# Antibody substitutions on the face of a KTSC domain

The surface in question belongs to a KTSC domain-containing protein. It spans several strands, a short helical stretch and the neighboring loops, and it mixes aromatic side chains with charged ones. An antibody Fv covers this patch, and we follow a ranked series of its variants, comparing each with the current lead. All structures and outcomes here come from a prediction model rather than from measurement, so real binding may differ.

Target: MPHVQSEAVAQIEYDAPSRTLFVRFTSGEWYSYFDVPPRVREAFEAAESKGRFFQEHIRDRYAYQGPLEVSA

Starting design: VH: EVQLVESGAEVKKPGSSVKVSCKASGGTFNDYIISWVRQAPGQGLEWMGRIVVRLRVKRYAQKFQGRVTITADESTSTAYMELSSLRSEDTAVYYCARRWVGSSSIGMDYWGQGTTVTVSS VL: QSALTQPASVSGSLGQSVTISCTGTSSDERLMSYVSWYQQHPGKAPNLMIYDTTRASGVSNRFSGSKSGNTASLTISGLQAEDEADYYCSSYGSDGLLVFGGGTKLTVL

A model of the two together, with the target as the first chain:
Amino acid sequence: MPHVQSEAVAQIEYDAPSRTLFVRFTSGEWYSYFDVPPRVREAFEAAESKGRFFQEHIRDRYAYQGPLEVSA
Amino acid sequence: EVQLVESGAEVKKPGSSVKVSCKASGGTFNDYIISWVRQAPGQGLEWMGRIVVRLRVKRYAQKFQGRVTITADESTSTAYMELSSLRSEDTAVYYCARRWVGSSSIGMDYWGQGTTVTVSS
Amino acid sequence: QSALTQPASVSGSLGQSVTISCTGTSSDERLMSYVSWYQQHPGKAPNLMIYDTTRASGVSNRFSGSKSGNTASLTISGLQAEDEADYYCSSYGSDGLLVFGGGTKLTVL
């Protein structure tokens, strides 16, 4: 849903042991993407366009959960 | 030196809730992933869930989904685990444990001393 | 019940070596990708020994971790009395959730 209008990526975080990629969009919302290999995360971080990389390599390829509940 | 100090032992009745605290010192709390792990008497370790402190993002083991709430307070460097609708099977020692978030992440290298929760009528 | 299977107990004599196995289910191919090992003495919190195949800081080189196929192994050489403890493996499934093995009690004879 929030990926359709704007897929501009504001922030990327990654947890290597669980292979979980966290993406915050410019909307302010966080999503978790599961089973993301370390090499894909490295390519994502190196990409000149995070938004295009997300659309092409992440959005429709990995199971996800979001928007995530954030503790105050 | 990183330390995790948990709140004191609790005796609870079935149907009530318990909230255990885990205060971190000696490091950068915002860089932690805090997990909660329990161990019933004579039993193995059971992972309950975790919070990625900086992001405030939580995950729970399916067994505890709907009964557990994990939170963190950055201003006091304290994580919390609350377990509701307690039953006798929830009698256990509850540990908090941290690992470092990042590309060189290691396992859970620092553990609290454990909080004994006894659920009895 | 755990997706990680460990023997309930192993034993070895002082000065010898033992190996503790941790075997994952074949239905989750990612389960064995990152296995850690913990030591727990009675009444104490667990202590990290191995993460992936790397020894944690301060852990004796008598402890080593390895992985082959669907099995991770913890090998303890030069057994000492202090090695008598419970040992747990842990890993992450493809869903990002952590699981522990059932634990192995090591007895030093």

Antibody residues carry H: for the heavy chain or L: for the light chain, and target residues have no prefix. Numbering runs sequentially along each chain.

## Step 1: H:K58->T/H:R99->Q

We begin with H:K58->T/H:R99->Q, and predicted binding is diminished by the pair. In the starting design, H:K58 in CDR-H2 forms a salt bridge with E69 and a hydrogen bond with S71. H:R99 in CDR-H3 pairs with D15 and rests against P17.

The variant cannot be placed reliably on the target. Removing positive charges that face acidic residues is a plausible cause, though this step cannot divide the blame.

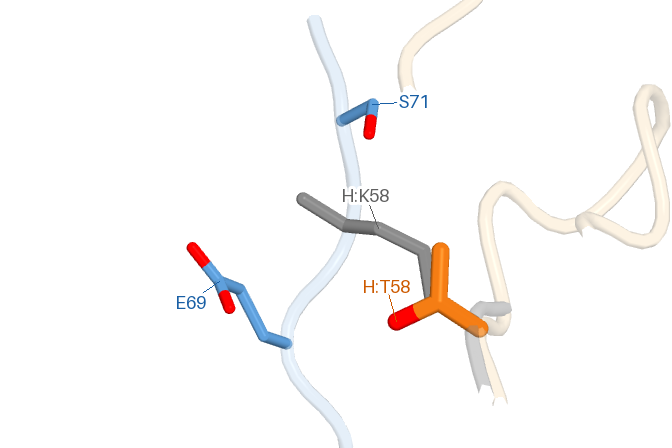
H:K58->T near E69 and S71, overlaid on the earlier pose, with the old side chain gray, the new one orange and target residues blue. These views use one predicted model apiece and draw its polar contacts as dashes; the discussion ignores those that don't recur across predictions.

## Step 2: H:L55->E/L:Y34->H

H:L55->E/L:Y34->H is predicted to be unfavorable for binding. H:L55 in CDR-H2 normally lies against the strand residues F22 and W30, while L:Y34 in CDR-L1 leans on P17. No dependable pose emerges for the variant. A charged glutamate probably suits that aromatic patch poorly, but the histidine may contribute too.

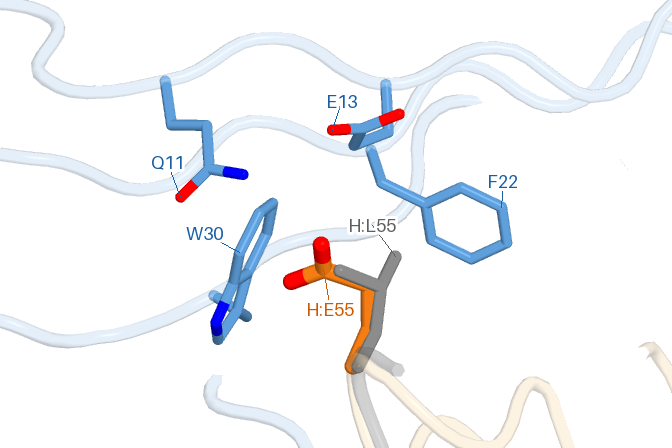
H:L55->E overlaid on the earlier pose, with Q11, E13, F22 and W30.

## Step 3: H:R99->K

The H:R99->K variant's modelled engagement with the target likely fades. Lysine keeps the charge that arginine offers D15, yet the pose becomes uncertain. Charge alone therefore seems insufficient. Arginine reaches farther, and its flat guanidinium group can donate hydrogen bonds to a carboxylate in a geometry that lysine cannot copy.

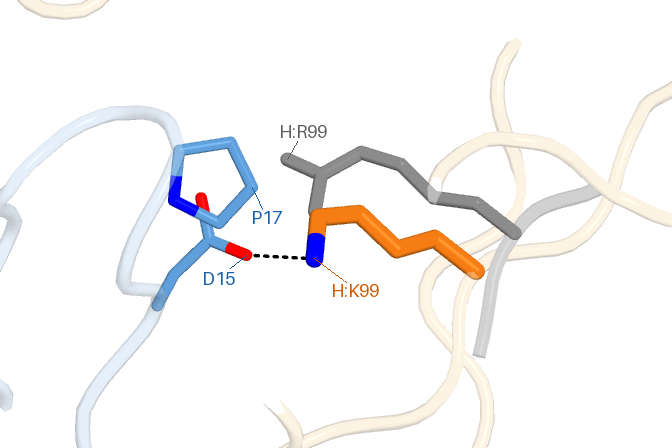
H:R99->K beside D15 and P17.

## Step 4: H:V101->F/L:G96->Y

H:V101->F/L:G96->Y is likely an improvement in predicted binding. The valine in CDR-H3 has no stable partner, whereas phenylalanine lies across E13, D15 and F22. In CDR-L3, the glycine only grazes S18 and T20, and the tyrosine reaches F34.

CDR-H2 adjusts as well: H:V57 meets W30, H:K58 makes a backbone hydrogen bond with E69, and H:R59 bonds to Q65, while H:R56 stops packing against V70 and S71. Either new ring could be filling unused space. Both carry forward in the current lead.

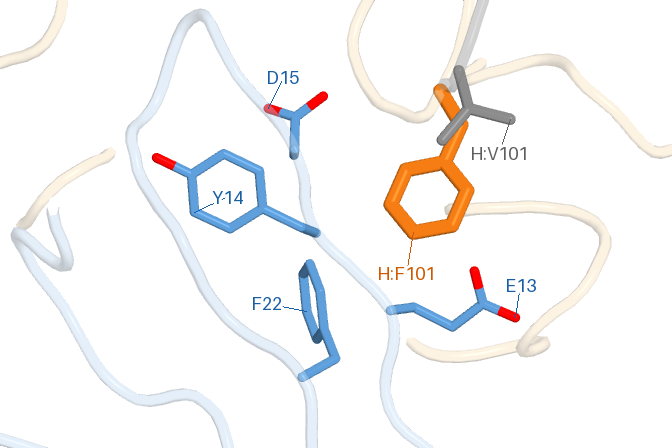
H:V101->F with E13, Y14, D15 and F22.

## Step 5: H:R99->S/H:S103->R

Computed affinity following H:R99->S/H:S103->R turns out much lower. Serine at H:99 gives up both the D15 salt bridge and the contact with P17. H:S103 sits at the fringe near Y14, A16 and R41, and the arginine replacing it merely brushes A16. A positive charge farther along the loop apparently cannot stand in for the one facing D15.

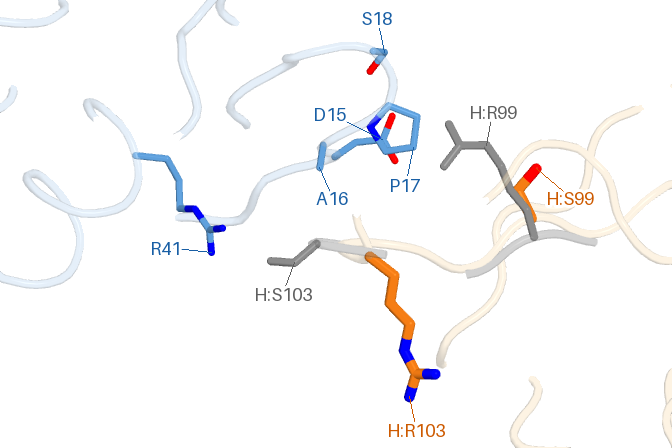
H:R99->S/H:S103->R with D15, A16, P17, S18 and R41.

## Step 6: H:I51->N

Versus the current lead, the H:I51->N variant is predicted to be the weaker binder. The isoleucine hardly reaches S71, and asparagine makes no lasting contact. Nearby, however, H:V57 loses W30, and the hydrogen bonds from H:R56 to A72 and H:K58 to E69 disappear, although H:R56 regains packing against S71. The isoleucine may help by supporting the shape of CDR-H2.

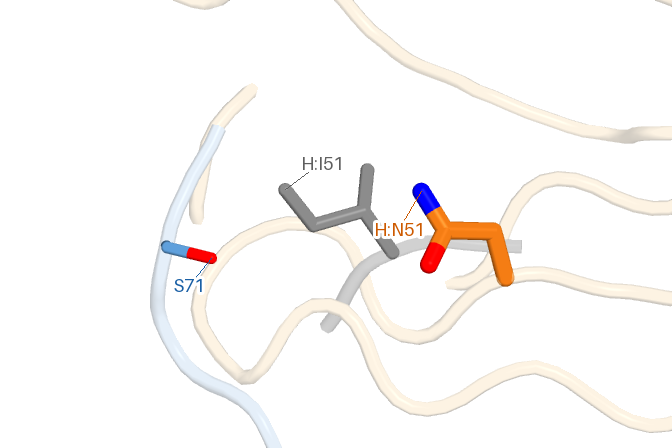
H:I51->N near S71.

## Step 7: H:R99->S

Here H:R99->S is examined alone, and expected binding is greatly diminished. The short serine again holds neither D15 nor P17. This substitution is thus enough for a large loss without the change at H:103 that accompanies it in step 5.

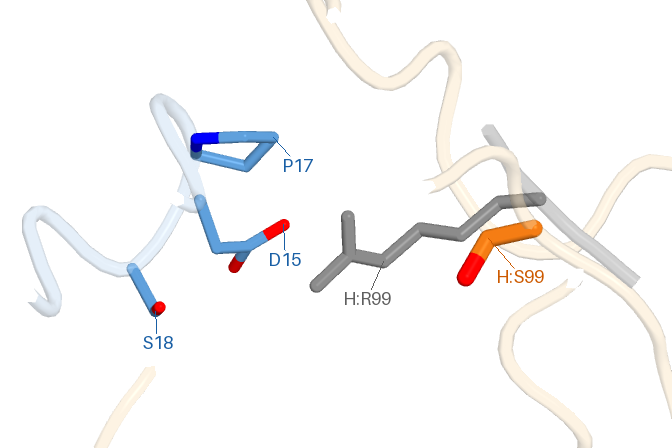
H:R99->S with D15, P17 and S18.

## Step 8: H:R54->Y

H:R54->Y is computed to be strongly unfavorable for binding. In the current lead, this CDR-H2 arginine forms a salt bridge with the strand residue E13. With tyrosine, the model finds no convincing arrangement of the complex. The lost charge pairing is a likely reason, and the rigid ring may also be hard to accommodate.

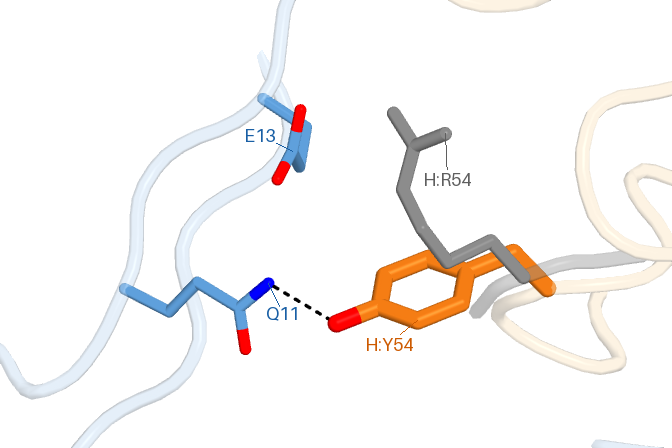
H:R54->Y near Q11 and E13.

## Step 9: H:L55->P

The H:L55->P variant's engagement with the target is expected to fade sharply. Leucine nestles against E13, F22 and W30, while the proline variant has no trustworthy pose. Proline offers less reach and restricts the backbone, so it could both uncover the aromatic patch and distort the loop.

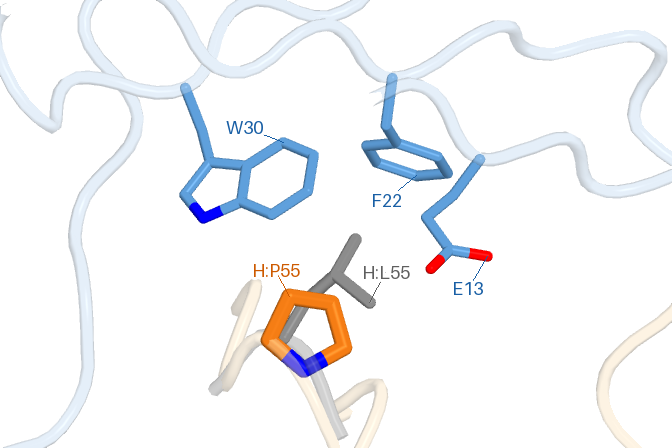
H:L55->P overlaid on the earlier pose, with E13, F22 and W30.

## Step 10: H:R99->E

H:R99->E is likely a major setback for predicted binding. The arginine that pairs with D15 and touches P17 becomes an acid, and the antibody's placement is no longer clear. If the old arrangement held, glutamate would face the negative charge of D15, presumably turning attraction into repulsion.

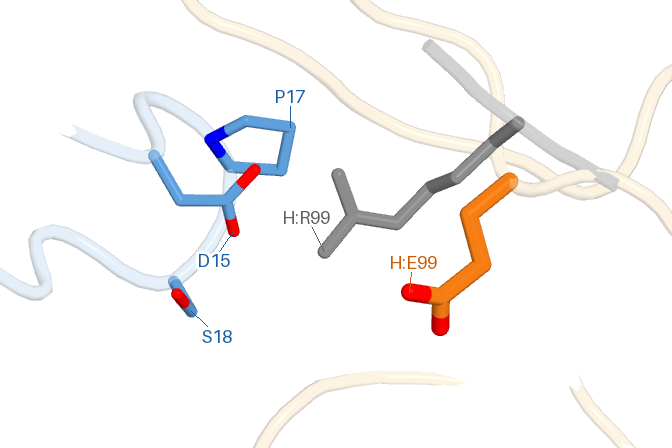
H:R99->E overlaid on the earlier pose, with D15, P17 and S18.

## Step 11: L:Y34->I

Predicted affinity following L:Y34->I turns out essentially unchanged. Isoleucine only skims P17, where tyrosine sits snugly, but L:Y51 now packs against that proline. The neighboring ring may make up the difference. The current lead keeps L:Y34.

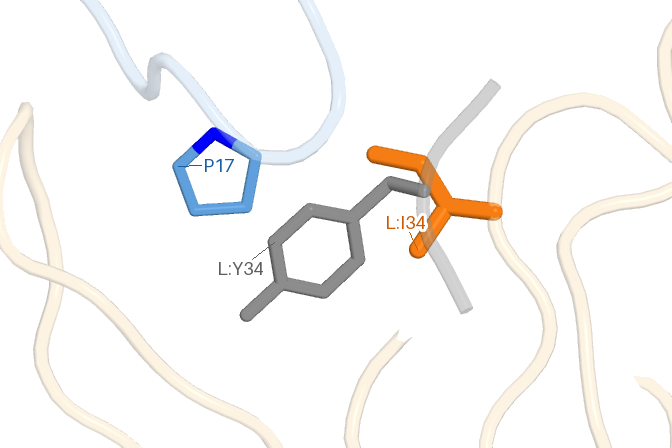
L:Y34->I beside P17.

## Step 12: L:Y96->G

Versus the current lead, the L:Y96->G variant is probably the stronger binder in the model. Returning to glycine trades the packing on F34 for glancing contact with S18 and T20. The H:K58 backbone bond to E69 and the H:R59 bond to Q65 also go, so the contacts do not explain the gain.

This variant becomes the current lead. It differs from the start only by H:V101->F, which assigns the benefit in step 4 to the phenylalanine.

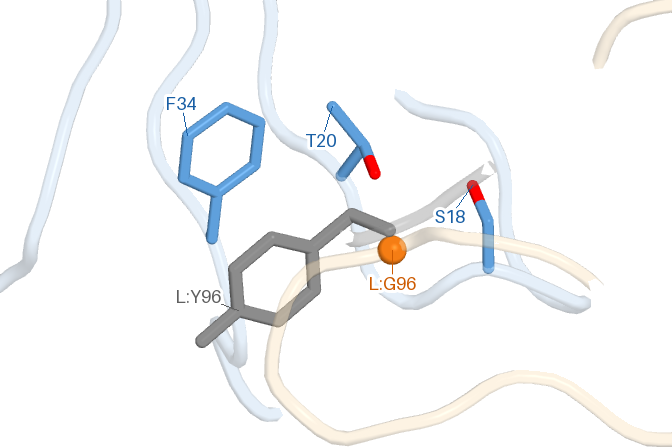
L:Y96->G with S18, T20 and F34.

## Step 13: H:R99->I

Here we look at H:R99->I, which greatly diminishes modelled binding. Isoleucine makes only faint contact with D15 and cannot form arginine's salt bridge. H:I33 picks up contact with D15, but the backbone hydrogen bond between H:G102 and A16 is lost. Hydrophobic packing appears to be a poor replacement for a charged partner at this aspartate.

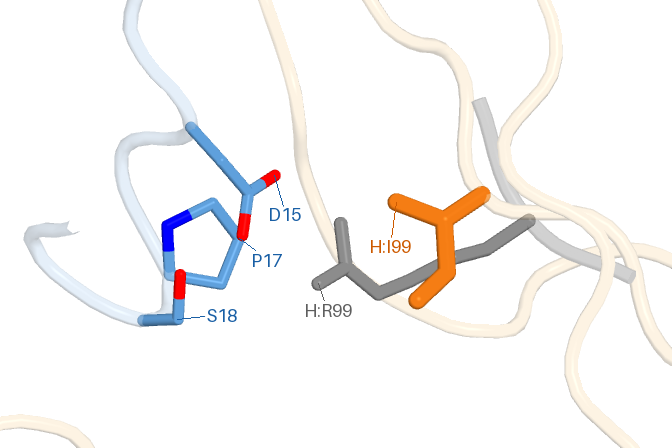
H:R99->I with D15, P17 and S18.

## Step 14: H:L55->F/H:K58->T

H:L55->F/H:K58->T is predicted to be roughly neutral for binding. Phenylalanine keeps F22 and W30, leaves E13 and extends to L68 and V70. Threonine gives up the lysine's salt bridge with E69 and finds no steady partner.

Elsewhere, CDR-H2 gains contacts with F22, F34 and S71, while the light chain loses some packing on D35 and S18. Gains and losses may cancel, or both substitutions may matter little. Neither is carried forward.

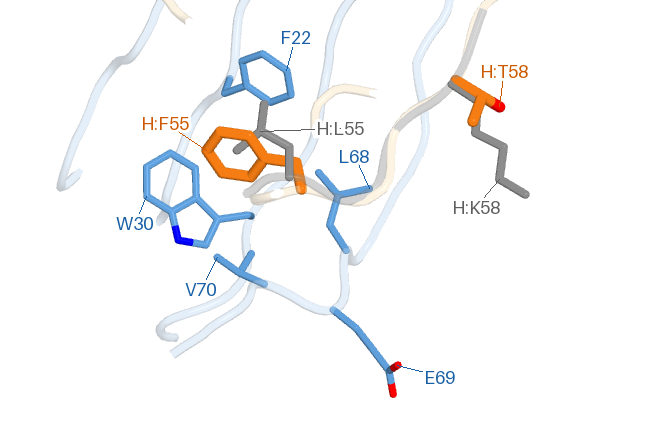
H:L55->F/H:K58->T with F22, W30, L68, E69 and V70, the earlier antibody overlaid on the new pose.

## Step 15: H:V52->W

The H:V52->W variant's computed engagement with the target likely fades steeply. The valine in CDR-H2 just reaches F22, and tryptophan presses against both F22 and D15. Meanwhile, H:G102 loses its backbone bond to A16. The large ring may crowd the area where CDR-H3 sits, so that extra contact comes at the expense of fit.

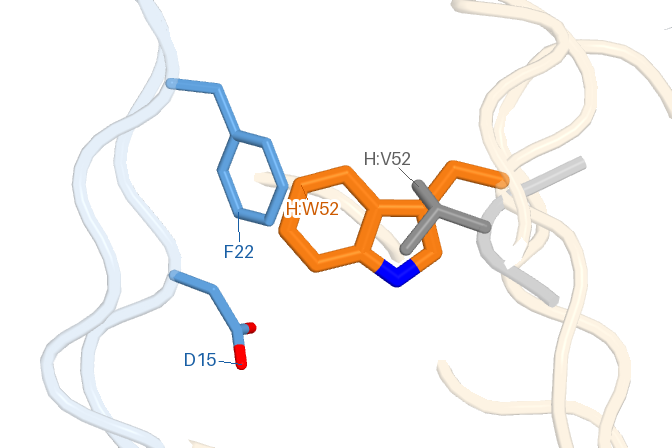
H:V52->W beside D15 and F22.

## Step 16: H:S104->I

H:S104->I is likely a wash for predicted affinity. Serine and isoleucine alike make only marginal contact with P17. This CDR-H3 position seems too peripheral for added hydrophobic bulk to pay off, and the serine stays.

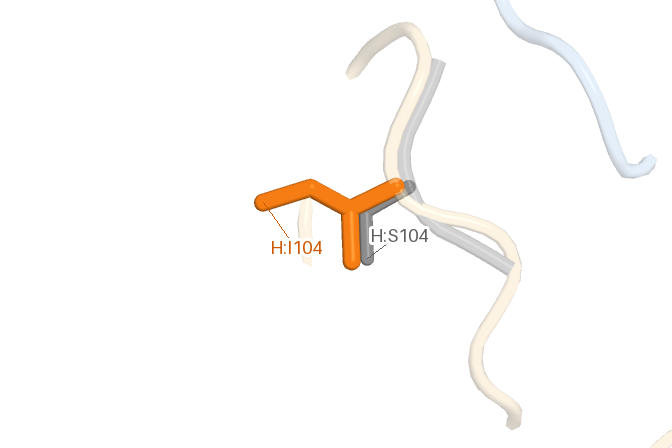
H:S104->I, with no target residue close enough to be drawn.

## Step 17: L:Y34->H/L:Y92->M

Expected affinity following L:Y34->H/L:Y92->M turns out far lower. Histidine retains little of the tyrosine's contact with P17, although methionine in CDR-L3 still covers P17 and S18. The heavy chain is affected too, with H:R99 coming off P17 and H:G102 losing its bond to A16.

Changing both tyrosines may loosen the fit around the target's helix. Neither substitution is tested alone, and step 11 shows that L:34 can do without a ring.

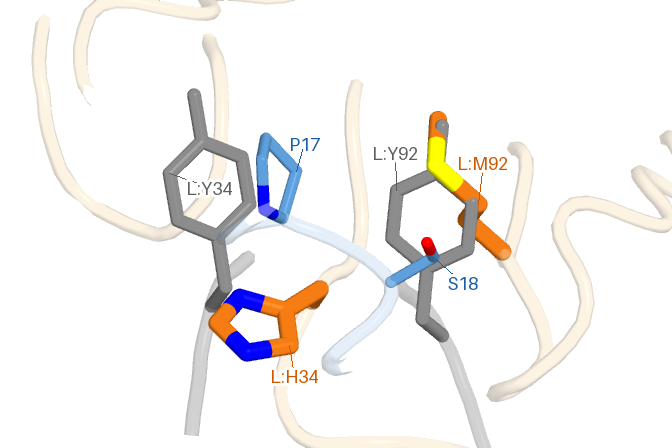
L:Y34->H/L:Y92->M with P17 and S18.

## Step 18: L:D95->G

Versus the current lead, the L:D95->G variant is predicted to be a much stronger binder. The aspartate in CDR-L3 scarcely meets F34, whereas glycine hydrogen-bonds through its backbone to the loop residue D35. Removing an acid near D35 plausibly relieves repulsion, and glycine's flexibility may let the backbone approach.

H:V52 also settles against F22, and H:R59 and the backbone of H:K58 bond to Q65. H:V57 loses L68 and H:G102 loses its bond to A16, which suggests that this bond alone does not explain the earlier setbacks. The substitution is kept.

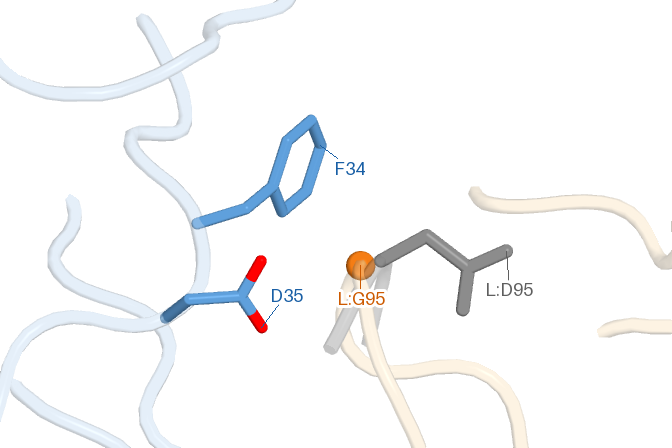
L:D95->G near F34 and D35.

## The resulting design: H:V101->F/L:D95->G

The best design overall differs from the start by H:V101->F/L:D95->G. Its predicted binding is far better, and its interface is modelled with confidence.

Final design: VH: EVQLVESGAEVKKPGSSVKVSCKASGGTFNDYIISWVRQAPGQGLEWMGRIVVRLRVKRYAQKFQGRVTITADESTSTAYMELSSLRSEDTAVYYCARRWFGSSSIGMDYWGQGTTVTVSS VL: QSALTQPASVSGSLGQSVTISCTGTSSDERLMSYVSWYQQHPGKAPNLMIYDTTRASGVSNRFSGSKSGNTASLTISGLQAEDEADYYCSSYGSGGLLVFGGGTKLTVL

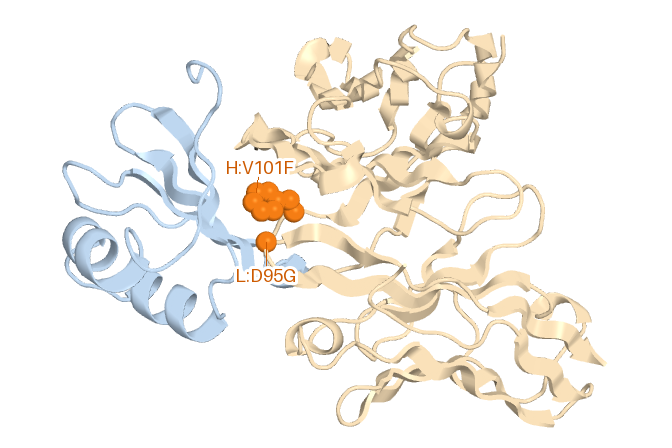
The final complex, with the target pale blue, the antibody pale orange and the substitutions H:V101->F/L:D95->G as orange spheres.

## What this target wants from a binder

The predictions favor arginines opposite the target's acidic strand residues, with H:R99 at D15 and H:R54 at E13. Every replacement tried at H:99 fares worse, even lysine, and so does tyrosine at H:54. The salt bridge from H:K58 to E69 looks less important, since the final design does without it.

Around F22 and W30, they favor hydrophobic side chains of suitable size: phenylalanine at H:101, leucine or possibly phenylalanine at H:55, and a compact valine at H:52. Avoid proline at H:55, and probably glutamate, as well as tryptophan at H:52. Isoleucine is preferred to asparagine at H:51, perhaps as support for the loop.

On the light chain, the favored design holds P17 between L:Y34 and L:Y92. Isoleucine is tolerated at L:34, but histidine there combined with methionine at L:92 is not. D35 is met by a salt bridge from L:R30 and hydrogen bonds from L:S94 and the L:G95 backbone. In this corner, the predictions favor glycine over an acid at L:95, and glycine over a bulky tyrosine at L:96.